# Fitting a helical minibinder to a methyl-accepting transducer domain

A surface rich in leucine, isoleucine, valine and alanine offers plenty of hydrocarbon to bury, but one stretch of it looks much like the next. A binder has to cover it in a definite orientation while accommodating the charged residues scattered along it. Such a site lies on the helices of the target here, a methyl-accepting transducer domain-containing protein from Pseudomonadota.

Target sequence: MADDNLNFTAVQNDLCVAMDDIFDVRASIEGAQALSEKISGAGEGVPRILERAADGLVRIANALDSISLAISELKKGGVNV

The starting design is a minibinder of 79 residues that lays two helices against this site.

Starting sequence: SEEEIKEKIRRNYRKIRRLFGRTIALLKRVIELVEPDEDSEDEDSKRRRALKKAVEAIIEAVKKDMKKSSKAIIAVLNQ

Predicted complex (target, then binder):
């Protein structure tokens, strides 16, 4: 029943869910950014900081995708041609 | 090789940890900048409270994603 590659597939599914959740969080940050633009006296820095946070989430999602691709290579590396 | 692939995963995991920390720090800075300092029920004060609440929820969502991602990645590295 147990196969070492079964765990790899389960991890890849979990990473996919995490990436989807990150894009949902990014959308929430964009909403917060729009709200921050309506606050007088908050200064110009708050929307810029929120933009940087959203960019950071995109970079995290890209790194998660790179890990998922590397896991696919591990699955192939365990099987001879 | 398998070890080269795992090292690639470790490099990306370190990057992810750094980016999560940086992202959370940025979001906390937003809360500091918009923290109400005034006794006011005007529209701007209401917007500040709504923004703070939204950002706090975002921080919690980021922390949950970080924990989920870390657990998954560590499981692969321990295979």

All structures and outcomes below come from computation, and none has been measured at the bench. Each round makes one mutation in the parent, the best binder so far, and compares the variant with it.

## Round 1: p.Ile58Met

Ile58, in the binder's second helix, rests against target Ser28 and Ile29. With methionine in its place, predicted affinity is higher, and the variant becomes the parent.

Met58 keeps both contacts and also reaches target Val25, probably because its unbranched chain extends farther. Other contacts shift too: binder Val62 meets Val25, and binder Arg48 gains a hydrogen bond to the backbone of target Ser40.

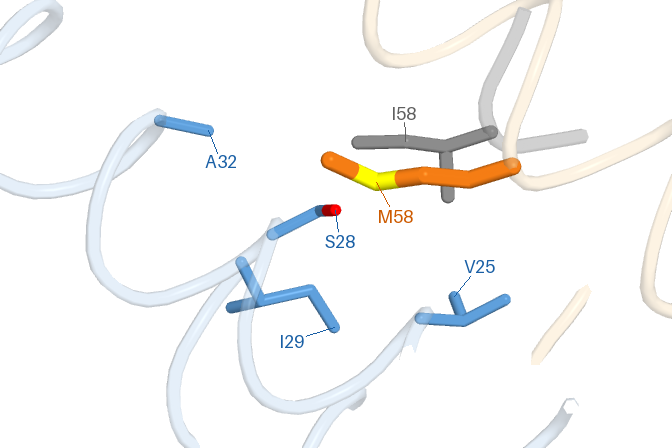
The p.Ile58Met site with target Val25, Ser28, Ile29 and Ala32, showing the old side chain in gray, the new in orange and target residues in blue. The close-ups each come from a single predicted structure, whose polar contacts are dashed; the description keeps to bonds found in a majority of the models.

## Round 2: p.Thr23Ser

In the first helix, binder Thr23 touches target Ala53 and Leu57. Serine is predicted to weaken binding greatly, so threonine stays.

Ser23 retains only the Leu57 contact. Both side chains have a hydroxyl, which suggests that threonine's methyl group provides important packing.

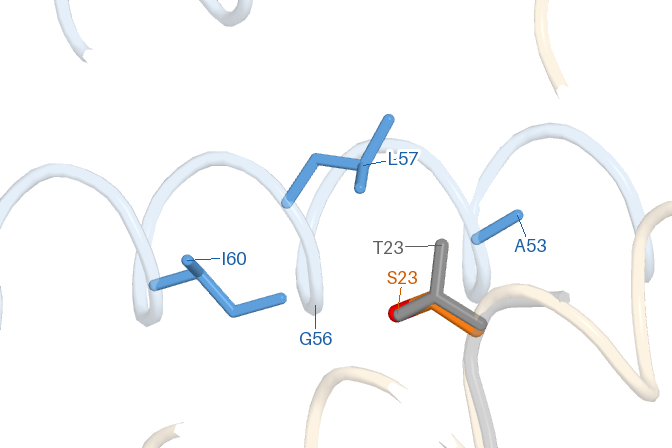
The p.Thr23Ser site with target Ala53, Gly56, Leu57 and Ile60.

## Round 3: p.Gln79Trp

The binder's last residue, Gln79, lies against target Phe8. Predicted binding is essentially unchanged with tryptophan, and the parent stands.

Trp79 touches target Asp4, Asn7 and Phe8 and forms a hydrogen bond with Asp4. Added contacts may be worth little at a chain end, which tends to be mobile.

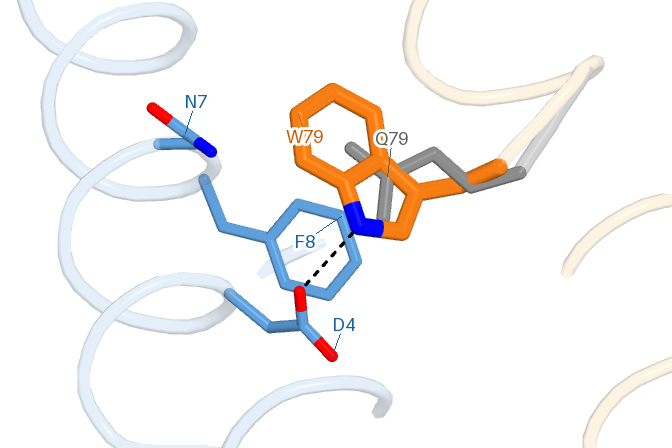
The p.Gln79Trp site with target Asp4, Asn7 and Phe8.

## Round 4: p.Asp44Ile

Binder Asp44, early in the second helix, meets a target loop at Ile39 and Ser40 and hydrogen-bonds to the Ser40 backbone. Predicted affinity is far lower with isoleucine, which is discarded.

The variant cannot be placed reliably on the target, so its contacts are unknown. A likely cause is that a hydrocarbon side chain cannot accept the hydrogen bond.

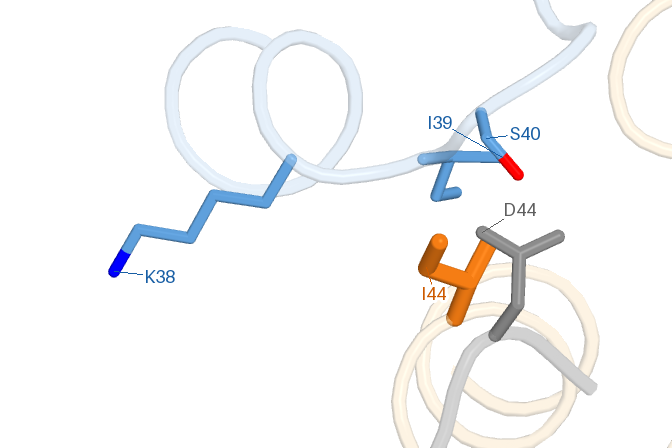
The p.Asp44Ile variant laid onto the parent's pose, with target Lys38, Ile39 and Ser40.

## Round 5: p.Ala50Trp

Ala50, in the binder's second helix, only grazes target Leu35. Tryptophan leaves predicted binding about the same and is not kept.

The indole does settle against Leu35, but binder Asn12 and Val30 lose contact with target Ala63 and Val46, respectively. Gain and loss may cancel.

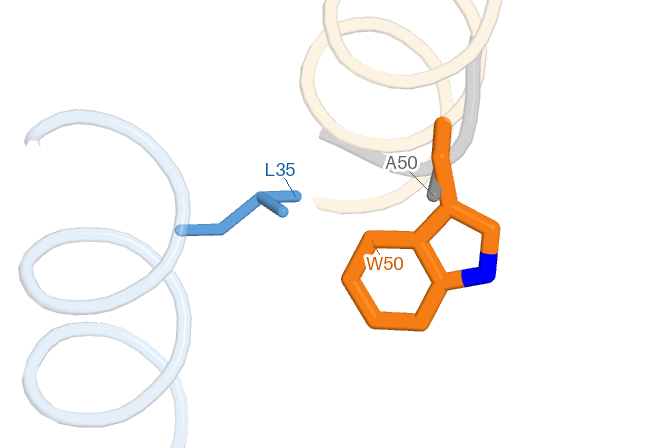
The p.Ala50Trp site with target Leu35.

## Round 6: p.Lys68Glu

Farther along that helix, binder Lys68 forms a salt bridge with target Asp14. Reversing the charge sharply reduces predicted binding, and lysine is retained.

Glu68 finds no lasting partner on the target. The mutation probably turns an attraction into a repulsion between carboxylates.

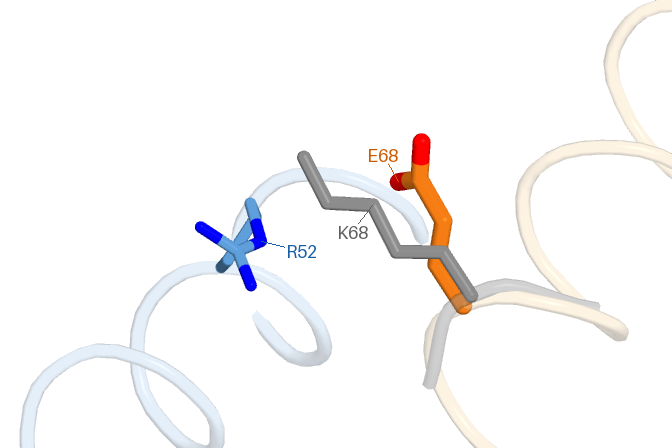
The p.Lys68Glu site with target Arg52, the parent laid onto the variant's pose.

## Round 7: p.Asn12Leu

Binder Asn12 is a polar first-helix residue lying against nonpolar target Ala63 and Ile67. With leucine, predicted affinity is much lower, and the parent stays.

The binder is modelled in a different pose, with Leu12 on target Ser28 and Ile29. Extra hydrophobic surface may favor a competing arrangement, though the contacts do not reveal why asparagine suits the original one.

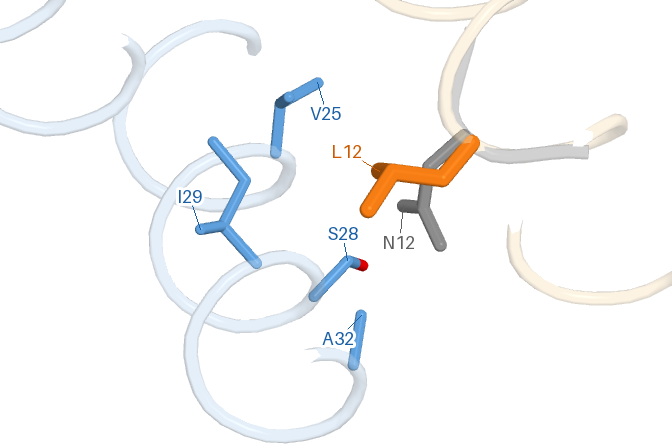
The p.Asn12Leu site with target Val25, Ser28, Ile29 and Ala32, the parent laid onto the variant's pose.

## Round 8: p.Leu51Gln

Leu51, in the binder's second helix, nestles among target Ala32, Leu35, Ser36 and Ile39. Glutamine is predicted to weaken binding severely and is dropped.

The pose changes, bringing Gln51 to target Leu74. An amide gives up hydrogen bonds to water when buried, and the largely nonpolar original pocket probably cannot repay that cost.

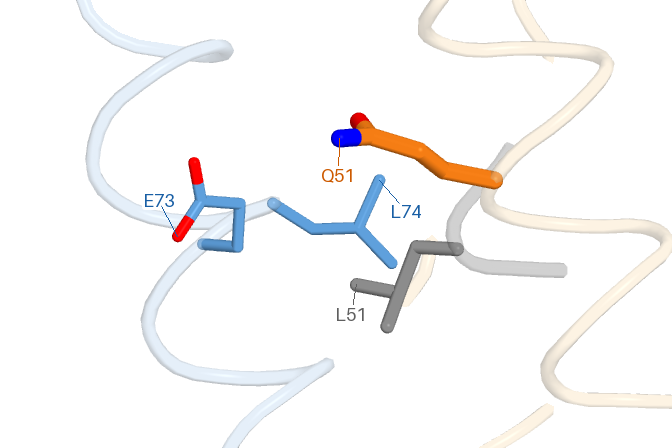
The p.Leu51Gln site with target Glu73 and Leu74, the parent laid onto the variant's pose.

## Round 9: p.Val76Ser

Near the end of the second helix, binder Val76 fits against target Phe8, Val11 and Ile71. Predicted binding is greatly reduced with serine, so valine remains.

The binder again sits differently, with Ser76 just brushing target Val46 and Ile49. A small polar side chain seems unable to sustain the hydrophobic cluster that holds this end in place.

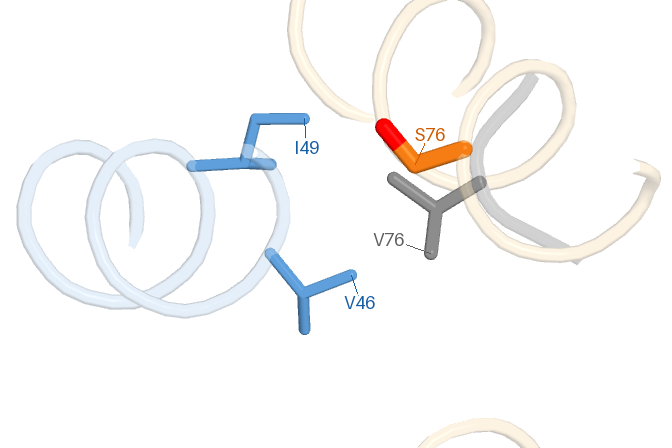
The p.Val76Ser site with target Val46 and Ile49, the parent laid onto the variant's pose.

## Round 10: p.Met66Lys

Met66 reaches from the binder's second helix to target Ile60. Lysine makes little difference to predicted affinity and is not adopted.

Lys66 has no persistent target contact, but binder Phe20 now meets Ile60 and may compensate for the methionine.

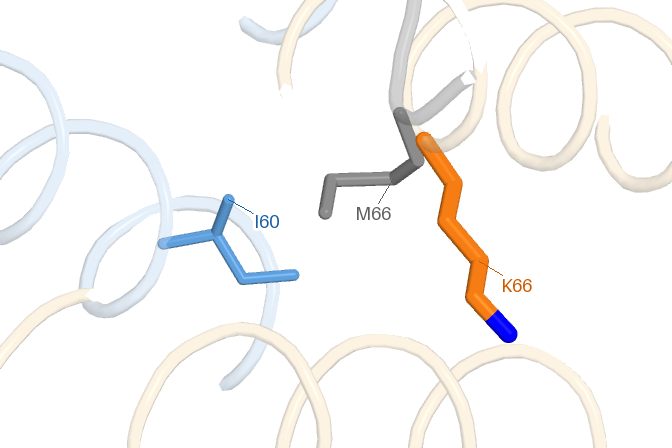
The p.Met66Lys site with target Ile60.

## Round 11: p.Asp65Leu

The neighboring binder residue, Asp65, touches target Ala18 and Asp21, placing two negative charges close together. Leucine is predicted to strengthen binding, and it joins Met58 in the new parent.

Leu65 contacts target Ala18, Asp21 and Ile22. It probably helps both by removing the repulsion and by covering nonpolar surface, even though binder Val62 and Lys68 lose some packing.

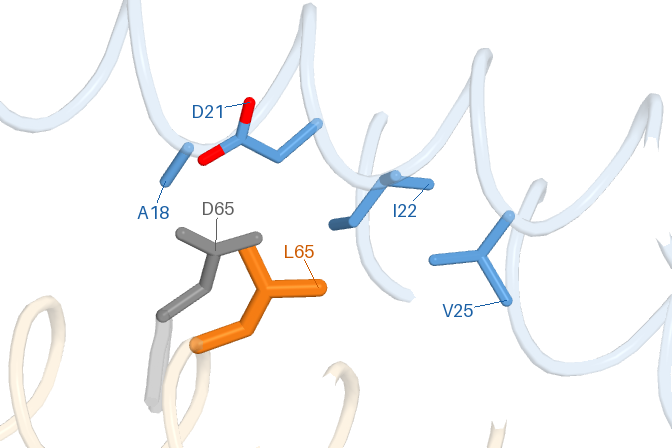
The p.Asp65Leu site with target Ala18, Asp21, Ile22 and Val25.

## Round 12: p.Glu2Asp

Binder Glu2, at the start of the first helix, touches target Leu74. Predicted binding is effectively unchanged with aspartate, and the parent is kept.

Asp2 preserves both the charge and the contact, so side-chain length appears to matter little here.

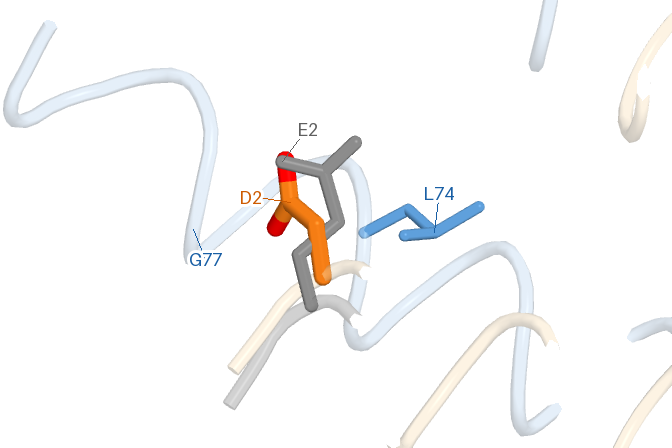
The p.Glu2Asp site with target Leu74 and Gly77.

## Round 13: p.Leu26Ile

Leu26, in the binder's first helix, lies across target Ile49, Arg52 and Ala53. Its isomer gives lower predicted affinity and is set aside.

Ile26 keeps Ile49 and Ala53 but loses Arg52, while binder Ile16 parts from target Ile60. Branching next to the backbone may fit this helical position poorly.

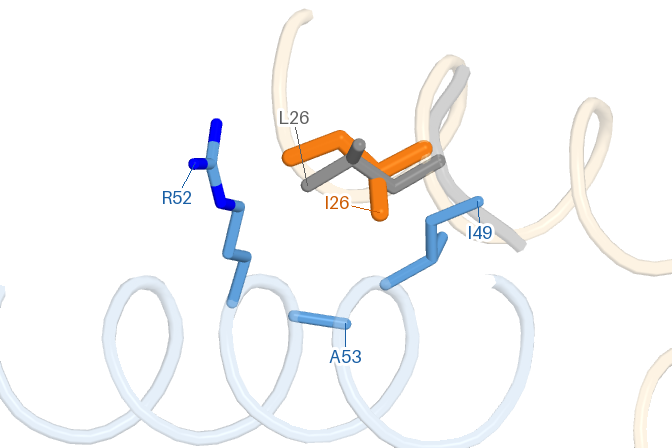
The p.Leu26Ile site with target Ile49, Arg52 and Ala53.

## Round 14: p.Asp44Ser

Binder Asp44 still contacts target Ile39 and Ser40, with its hydrogen bond to the Ser40 backbone. Serine reduces predicted binding, so aspartate stays.

Ser44 hardly reaches either loop residue. Taken with the isoleucine result, this suggests that the position needs a hydrogen-bond acceptor with enough reach, and that polarity alone is insufficient.

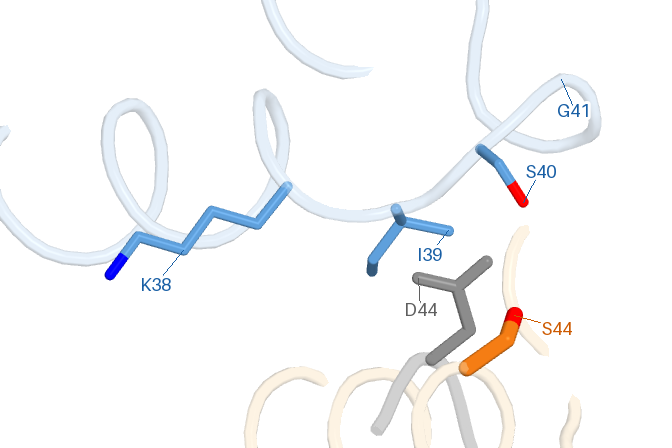
The p.Asp44Ser site with target Lys38, Ile39, Ser40 and Gly41.

## Round 15: p.Leu27Ile

Binder Leu27, in the first helix, rests on target Ala53. Predicted affinity is about the same with isoleucine, which is not carried forward.

Ile27 keeps that contact, so either isomer seems adequate. Changes elsewhere, including a new salt bridge from binder Lys8 to target Glu73, bring no clear net benefit.

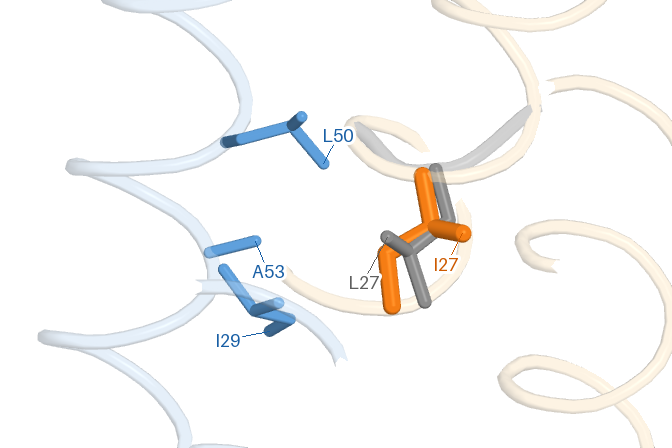
The p.Leu27Ile site with target Ile29, Leu50 and Ala53.

## Round 16: p.Leu26Asn

Binder Leu26, against target Ile49, Arg52 and Ala53, is replaced by a smaller, polar residue. Predicted binding is improved, and asparagine is kept.

Asn26 touches only Ile49. Elsewhere, binder Val62 regains target Val25 and Leu57, while binder Phe20 leaves target Ile60. Isoleucine and asparagine both lose Arg52, so that loss cannot account for their opposite outcomes. Less bulk near the backbone may let the helices settle better, but the contacts alone do not explain the gain.

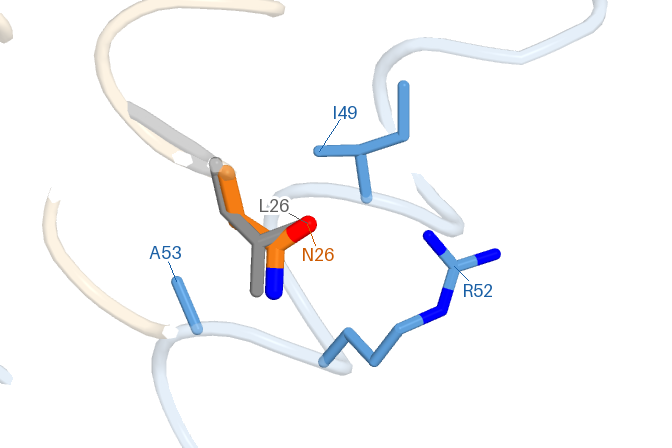
The p.Leu26Asn site with target Ile49, Arg52 and Ala53.

## The resulting design

The best design combines p.Leu26Asn, p.Ile58Met and p.Asp65Leu. Its predicted affinity is far higher than that of the starting design, and its interface is modelled with confidence.

Final sequence: SEEEIKEKIRRNYRKIRRLFGRTIANLKRVIELVEPDEDSEDEDSKRRRALKKAVEAMIEAVKKLMKKSSKAIIAVLNQ

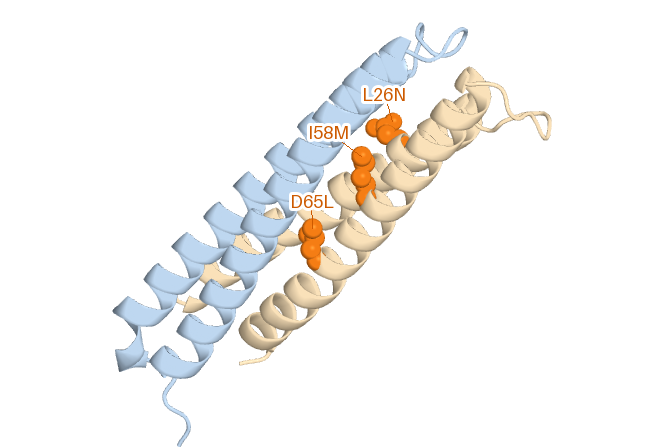
The whole final complex, with the target pale blue, the binder pale orange and the side chains that differ from the start as orange spheres.

## What this target wants from a binder

The predictions favor a nonpolar stripe along the binder's second helix: Leu51 against target Leu35 and Ile39, a long Met58 reaching target Val25, Leu65 over target Ala18 and Ile22, and Val76 beside target Phe8. They also favor Asp44 as a hydrogen-bond partner for the target loop. At binder position 68 they prefer lysine to glutamate, although its salt bridge is not evident in the final interface.

On the binder's first helix, fit appears to count for more than hydrophobicity. Threonine is preferred to serine at position 23, and asparagine to leucine at 12 and 26. The substitutions tried at binder positions 2, 27, 50, 66 and 79 make little predicted difference, even where they add contacts.

The predictions argue against acidic side chains facing target Asp14 or Asp21, polar replacements at binder positions 51 and 76, isoleucine at 26, and giving up the hydrogen bond made by Asp44.